# Fitting a nanobody to a charged face of an archaeal acylphosphatase

This site on an archaeal acylphosphatase mixes glutamates and an aspartate with lysines, arginine and small hydrophobic patches. Charged groups are well solvated in water, so a binder that covers them must supply replacement partners while also fitting the nonpolar surface between them.

Target sequence: MNEKRVKKMMLNKRIVIEGEKVHNVGYRPFLLWKACELGIPNYDAKNVEEEGKQMMIVSFGGEENQLKSFIEFVKENYPPRAKVSGVSEDEPPERVMSMDSYIKFLHVEQLYELAHIPQIYKELKNVNGVIQI

Starting nanobody: QVQLQESGGGLVQAGGSLRLSCAASGTNFKFYRFGWYRQAPGKERELVAGITTIGRTNYADSVKSRFTISRDNAKNTVYLQMNSLKPEDTAVYYCAAWRIDNPEKIYWGQGTQVTVSS

Structure prediction before any mutation:
């Protein structure tokens, strides 16, 4: 029993995907599906824009091999309509929300859309996280 | 973790110039916005100049055309060139930084004194 325990080293990583067009090209569901496939337990993705330069900031945490596989995937695979200028590793984040929490947060975003309260949704997008400030 | 160190302050006569520097460490500099703030005796701290990750700048009306903010991503350093200094520019100048994805967290330097004599 104890001999079959493998020491599990949990790491946090952050990558930044920059480009002329990385928002509204299906990138978030594209990456979320892969993160789930790899069993990554901690995950968050944010859209950020400055002066027409679009960025997606992806924070994730898990076992080293999971993270290496995810990073390799992100560097080699783009949604067809994306216009990516760079993919770079950032300083590691201190904390990454659980995948479960991230998915629940996406459900809240979806509920606001379905309730047709676009003004409230816009104000929430200006605050943080998946809902951009 | 982010550490900001200002330098270049001092005493200067009215009409003179100074260049402030802010060295940043412990950061991935290119994903940070920077600003210079100042606080004069008896006044609240105010934004003087800001610079985005792509280099777009903004200035307080009181320093427009006289001050220039810039950044050198290769040296992890932000500058404030201050020309045509006036006695009312006398203040402690602070470097500030924040990440593009977390603007609520502001990192501050210790400040550098600028004194403009008449």
């Amino acid at each position: 029993m104890n001999e079959k325990r493998v020491k599990k080293m949990m790491l946090n990583k952050r990558i930044v995907i920059e480009g002329e067009k990385v928002h509204n090209v299906g990138y978030r569901p594209f990456l979320l599906w892969k993160a789930c496939e790899l069993g990554i337990p901690n995950y968050d993705a944010k859209n950020v824009e400055e002066e027409g330069k679009q960025m997606m900031i992806v924070s994730f945490g898990g076992e080293e091999n999971q993270l290496k596989s995810f990073i390799e995937f992100v560097k080699e695979n783009y949604p067809p309509r994306a216009k990516v200028s760079g993919v770079s590793e950032d300083e590691p984040p201190e904390r990454v929300m659980s995948m479960d929490s991230y998915i629940k947060f996406l459900h809240v975003e979806q509920l606001y859309e379905l309730a047709h309260i676009p003004q409230i949704y816009k104000e929430l997008k200006n605050v943080n996280g998946v809902i951009q400030i | 973790q982010v550490q900001l160190q200002e330098s270049g302050g001092g005493l200067v006569q009215a009409g003179g110039s100074l260049r402030l520097s802010c060295a940043a460490s412990g950061t991935n500099f290119k994903f940070y916005r920077f600003g210079w703030y100042r606080q004069a005796p008896g006044k609240e701290r105010e934004l003087v100049a800001g610079i985005t990750t792509i280099g777009r700048t903004n200035y307080a009306d009181s320093v427009k055309s006289r001050f220039t903010i810039s950044r050198d991503n290769a040296k992890n350093t932000v500058y404030l060139q201050m020309n045509s200094l006036k006695p009312e520019d006398t203040a402690v100048y602070y470097c500030a930084a924040w990440r593009i994805d977390n603007p609520e967290k502001i990192y501050w330097g210790q400040g550098t004194q600028v004194t403009v004599s008449s």

All structures and binding effects here were computed, and none was measured. Numbering is sequential along each chain rather than by an antibody scheme. Mutations always belong to the nanobody, and each round was built on, and compared with, the best design so far.

## Round 1: R56K, R99T, E104I

R56 in CDR2 formed a salt bridge with target E51. In CDR3, R99 bridged target D90 and E91, while E104 grazed target V127 and N128.

Predicted binding was sharply reduced, and the starting design stayed. No reliable pose emerged; losing R99's charge pairs was one plausible cause.

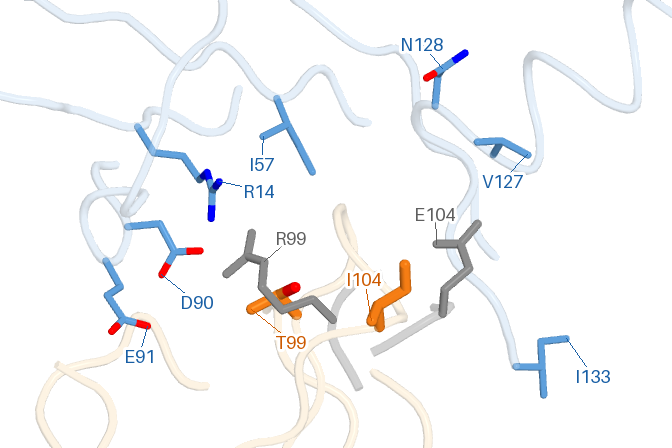
R99T and E104I near target D90, E91 and N128, with old side chains gray, new ones orange and target residues blue. Here and below, any dashes link polar atoms that lie close in one sampled model; the description keeps to bonds found in a majority of the models.

## Round 2: F31Y, I54R, E104Q

F31 in CDR1 rested on target V16 and D90, I54 lay against target E51, and E104 was peripheral.

Together these mutations were expected to enhance affinity and were kept. Y31 preserved the packing and hydrogen-bonded to target E18, although nanobody K30 lost its salt bridge there. R54 still packed against E51. The added hydroxyl and a more positive charge may both have suited this acidic surface.

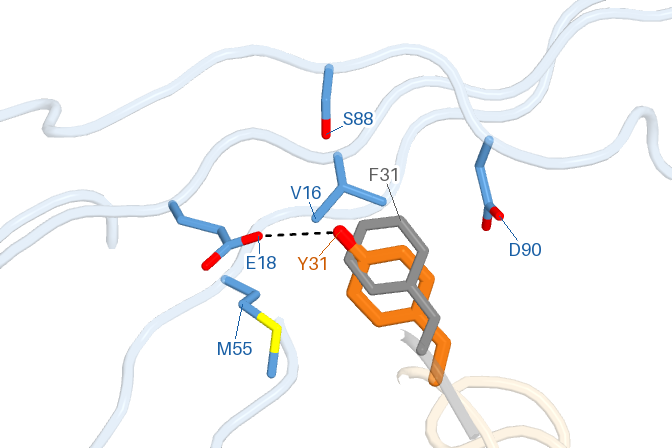
F31Y with target V16, E18 and D90.

## Round 3: G26P, T27N, Y31Q, I100R

G26 and T27 brushed target E91, Y31 lay over target V16, and I100 packed against target V48, M55 and I57.

The variant was far inferior by the score and had no dependable pose. A charge on that hydrophobic patch was probably costly, though the lost ring or a proline-constrained backbone could also have mattered.

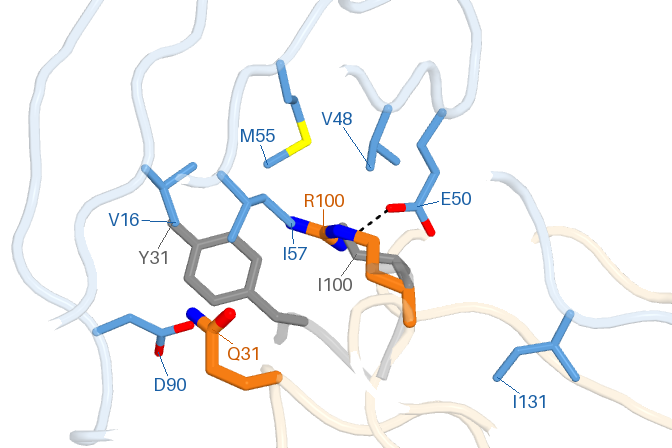
I100R and Y31Q with target V16, V48, M55 and I57.

## Round 4: N28F, Y31W, Y32M, T53F

All four original side chains made hydrogen bonds to the target: N28 to D90, Y31 to E18, Y32 to E91 and T53 to E50.

This was expected to be a much weaker binder, and it could not be placed confidently. Bulky, largely nonpolar replacements probably left carboxylates without partners.

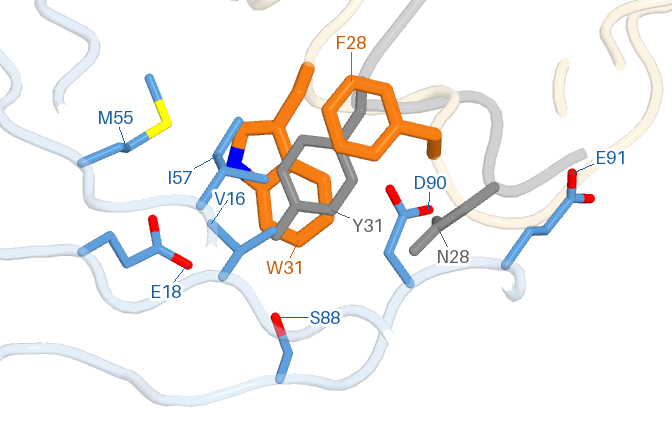
Y31W and N28F with target E18, D90 and E91.

## Round 5: T53V, R56K, P103K

T53 hydrogen-bonded to target E50, R56 leaned on target E51, and P103 contacted target N128.

Predicted binding was essentially unchanged, so the round 2 design stayed. V53 kept only packing, K56 scarcely reached E51, and K103 had no lasting contact. A new backbone hydrogen bond from R54 to E51 may have compensated. Tolerance of R56K here cast suspicion on its two companions in round 1.

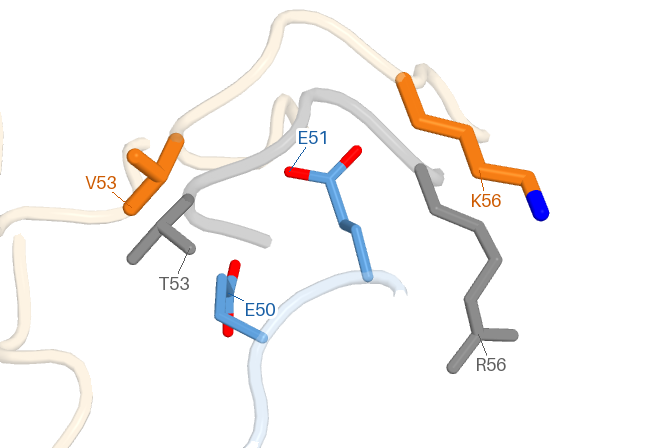
T53V and R56K with target E50 and E51.

## Round 6: Y31W, R33N, N58V

Y31 contacted target V16, E18 and D90, R33 formed a salt bridge with target E50, and N58 grazed target Q132.

The set was expected to reduce affinity greatly and gave no trustworthy pose. Removing polar partners from two glutamates at once may have been responsible.

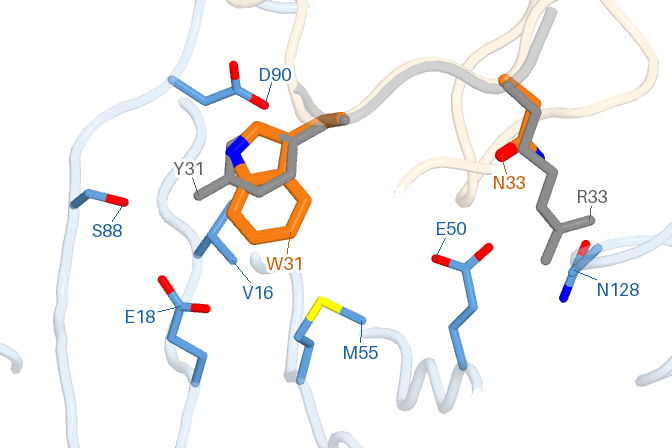
Y31W and R33N with target V16, E18 and E50.

## Round 7: Y31L, R33D, T53N, D101S

Y31 covered target V16, R33 and T53 engaged target E50, and D101 met target K46 and I57.

Predicted binding fell steeply, with no settled pose. D33 would have set one negative charge against another at E50, a likely contributor among the four mutations.

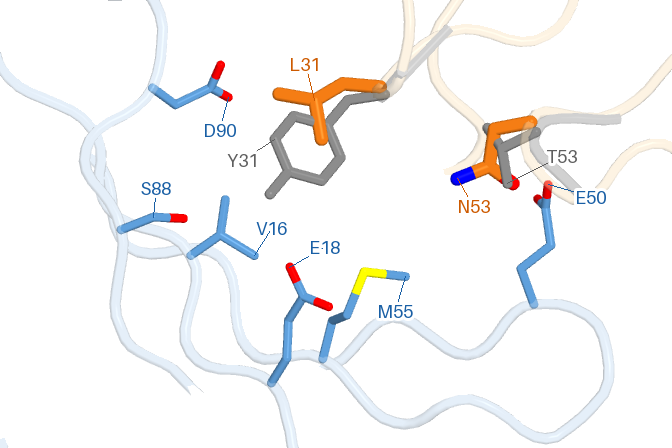
Y31L and T53N, overlaid on the earlier design's pose, with target V16, E18 and E50.

## Round 8: T52K, Q104G

T52 only skimmed target E50, as Q104 did target N128.

The pair was superior by the score and was carried forward. K52 packed along target E50 and E51, the backbones of R54 and R56 hydrogen-bonded to E51, and G104 made no steady contact. A long, positive side chain plausibly suited these glutamates, though glycine's share was not isolated.

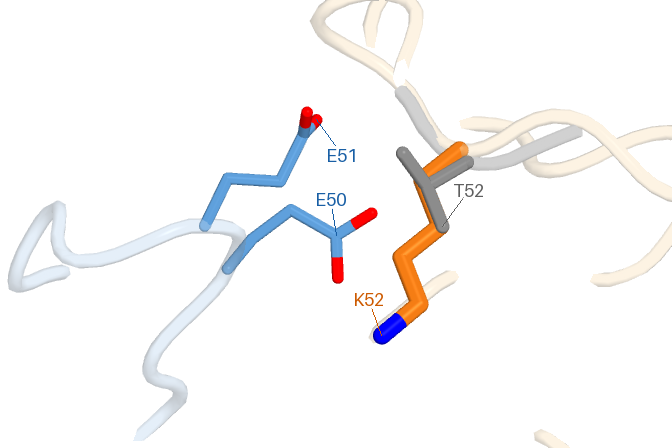
T52K with target E50 and E51.

## Round 9: Y31W, R54N, Y107W

Y31 now hydrogen-bonded to target E18 and S88. R54 contacted target E51 and K53, and Y107 brushed target E94.

Predicted binding was reduced, leaving the round 8 design ahead. W31 packed on target V16, E18 and M55 without those hydrogen bonds, N54 kept only packing on E51, and W107 stayed marginal. New salt bridges from K52 and R56 to E51 apparently did not cover the losses.

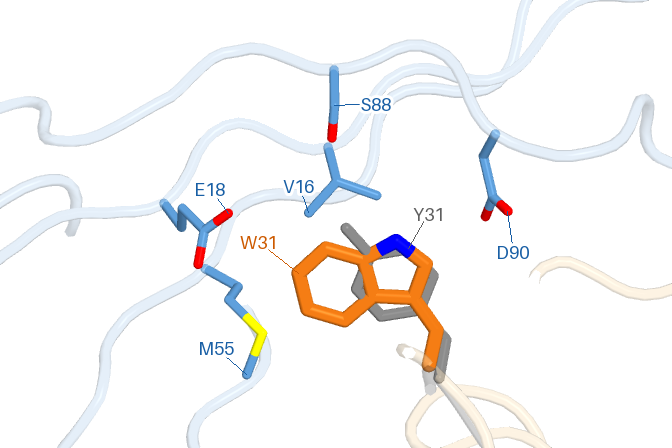
Y31W with target V16, E18, M55 and S88.

## Round 10: N28S, W98V

N28 hydrogen-bonded to target D90 and E91, while W98 had no persistent contact.

The variant was about level by the score and was not adopted. Serine maintained the hydrogen bonding, and V98 and framework Y37 reached target I133. Y32 lost its packing on E91, perhaps offsetting that gain.

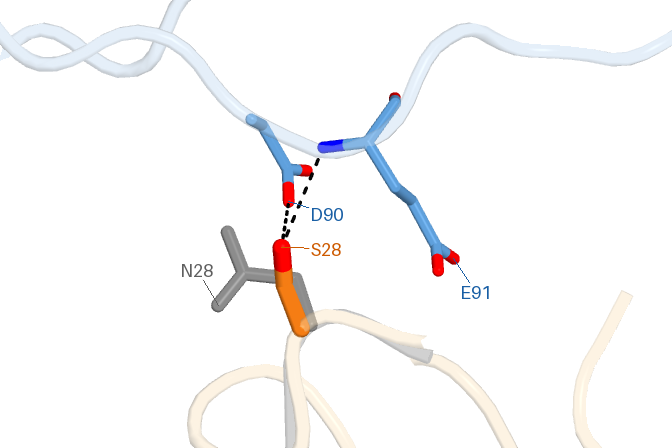
N28S with target D90 and E91, the old binder overlaid on the new pose.

## Round 11: R33N, R54K, R56Y, K105D

R33 and K105 formed salt bridges with target E50 and E94, respectively. R54 and R56 both held target E51.

This was expected to be a weaker binder. Both bridges disappeared, K54 packed only against target K53, and Y56 kept its packing but lost the backbone hydrogen bond. Shedding so much positive charge probably hurt.

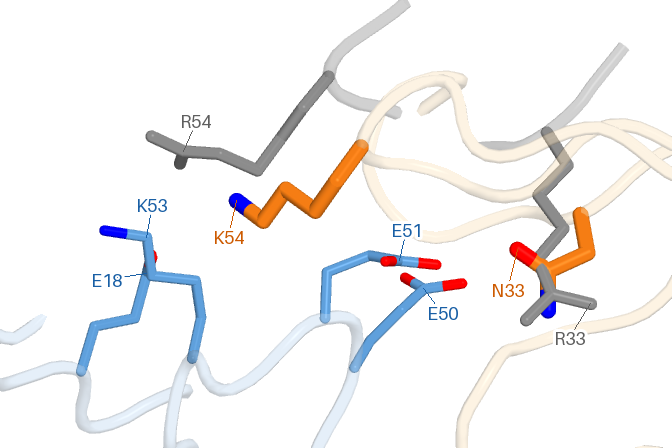
R54K and R33N with target E50, E51 and K53.

## Round 12: T27R, N28S, R54F, W98V

T27 grazed target E91, N28 bonded to target D90 and E91, and W98 lacked steady contact. R54 held target E51 but sat near the like charge of target K53.

Predicted binding was improved, and this became the best design so far. F54 spread across target E50, E51, K53 and M55, removing the charge conflict. R27 packed on E91 and bonded to it through the backbone, S28 kept D90, and V98 met target I133. Y31 and Y32 lost their hydrogen bonds. Since N28S with W98V had been neutral, T27R, R54F or both probably supplied the gain.

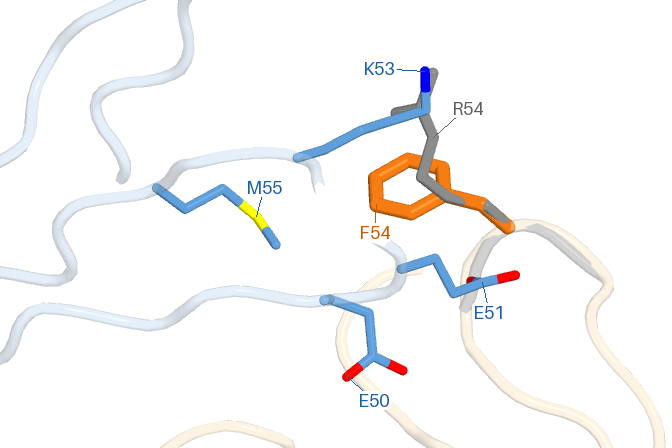
R54F with target E50, E51, K53 and M55, the old binder overlaid on the new pose.

## Round 13: R56Y, N58K

R56 packed on target E51 and bonded to it through the backbone; N58 brushed target Q132 and I133.

Affinity was expected to stay about the same, so neither mutation was kept. Y56 reproduced both contacts, suggesting that charge was dispensable there. K58 hydrogen-bonded to the backbone of Q132 without evident benefit.

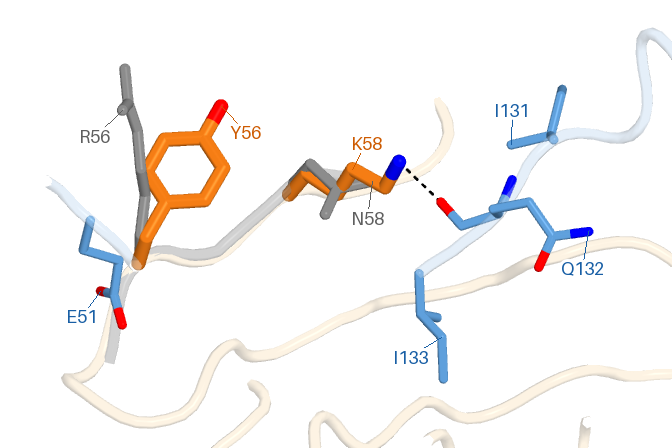
R56Y and N58K with target E51, Q132 and I133.

## Round 14: R27G, Y31V, G35R, F54Y

R27 held target E91, Y31 covered target V16 and D90, G35 grazed target I133, and F54 spanned target E50, E51, K53 and M55.

The result was inferior by the score. The pose shifted: G27 barely reached E91, V31 kept only V16, and R35 found no steady partner. Y54 matched phenylalanine's contacts, so thinner CDR1 packing seemed the likelier explanation.

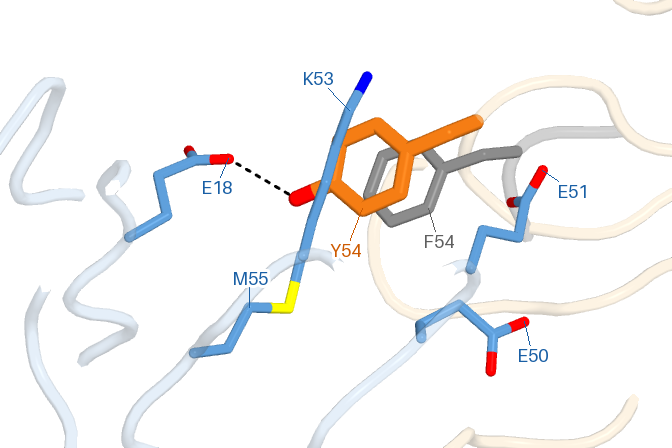
F54Y with target E50, E51, K53 and M55.

## Round 15: A96M, R99K, I106V

A96 and I106 lightly touched target I133 and I131, respectively. R99 packed against target R14 and formed a salt bridge with target D90.

These mutations were expected to reduce affinity substantially. K99 kept the bridge and stayed near R14's like charge but lost the packing, while M96 and V106 made no lasting contacts. Such modest differences did not explain so large a drop.

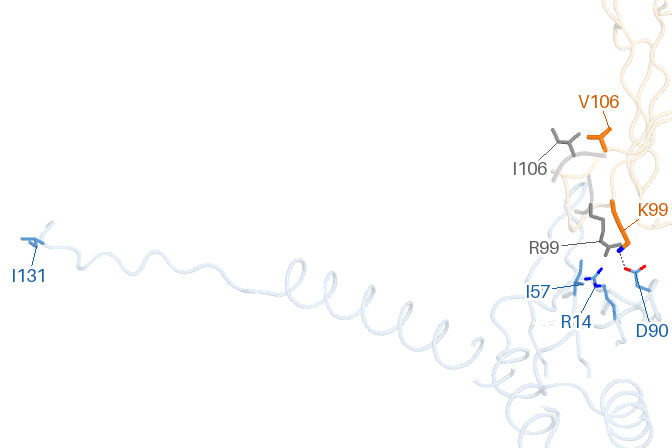
R99K and I106V with target R14, D90 and I131.

## Round 16: K52S, T53S, F54S, D101E

K52, T53 and F54 packed around target E50 and E51, while D101 contacted target K46 and I57.

Predicted binding was reduced. The serines made hydrogen bonds but no longer packed on the glutamates, and G55 and R56 lost their backbone bonds to E51. E101 gained a salt bridge with target R14, apparently too little to compensate.

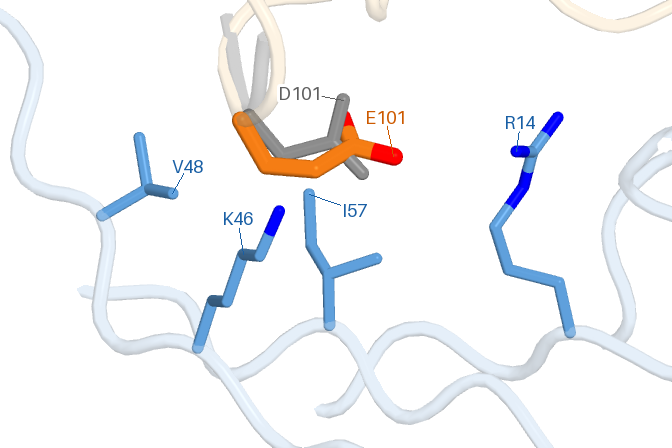
D101E with target R14, K46 and I57.

## What the predictions favor

The round 12 design was best overall, carrying T27R, N28S, F31Y, T52K, I54F, W98V and E104G. It was expected to be a much stronger binder than the starting nanobody, although its modelled interface was only moderately confident.

Final nanobody: QVQLQESGGGLVQAGGSLRLSCAASGRSFKYYRFGWYRQAPGKERELVAGIKTFGRTNYADSVKSRFTISRDNAKNTVYLQMNSLKPEDTAVYYCAAVRIDNPGKIYWGQGTQVTVSS

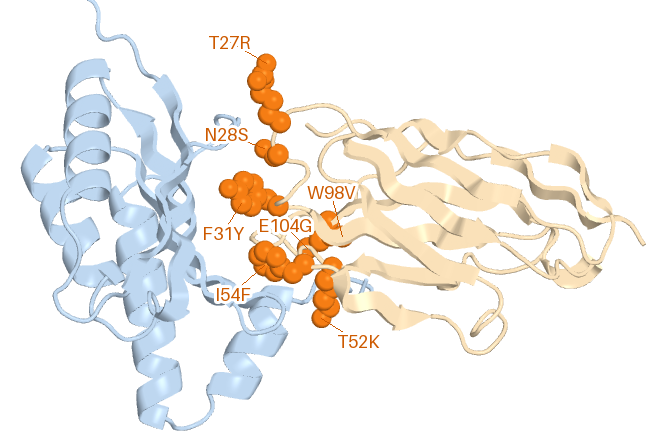
The final complex, with the target pale blue, the binder pale orange and mutated side chains as orange spheres.

Because mutations came in groups, individual preferences remain inferences. The predictions favored surrounding target E50 and E51 with positive side chains at nanobody positions 33 and 52, an aromatic ring at 54, and CDR2 backbone hydrogen bonds. Around target V16, D90 and E91, they favored tyrosine at 31, a small hydrogen-bonding residue at 28, and arginines at 27 and 99. Hydrophobic I100 suited target V48, M55 and I57, while position 56 was permissive.

Combinations that removed R33 or R99, replaced Y31, charged position 100 or shrank CDR2 to serines all scored worse. Extra salt bridges alone were no guarantee: the predictions favored complementary charge backed by close packing.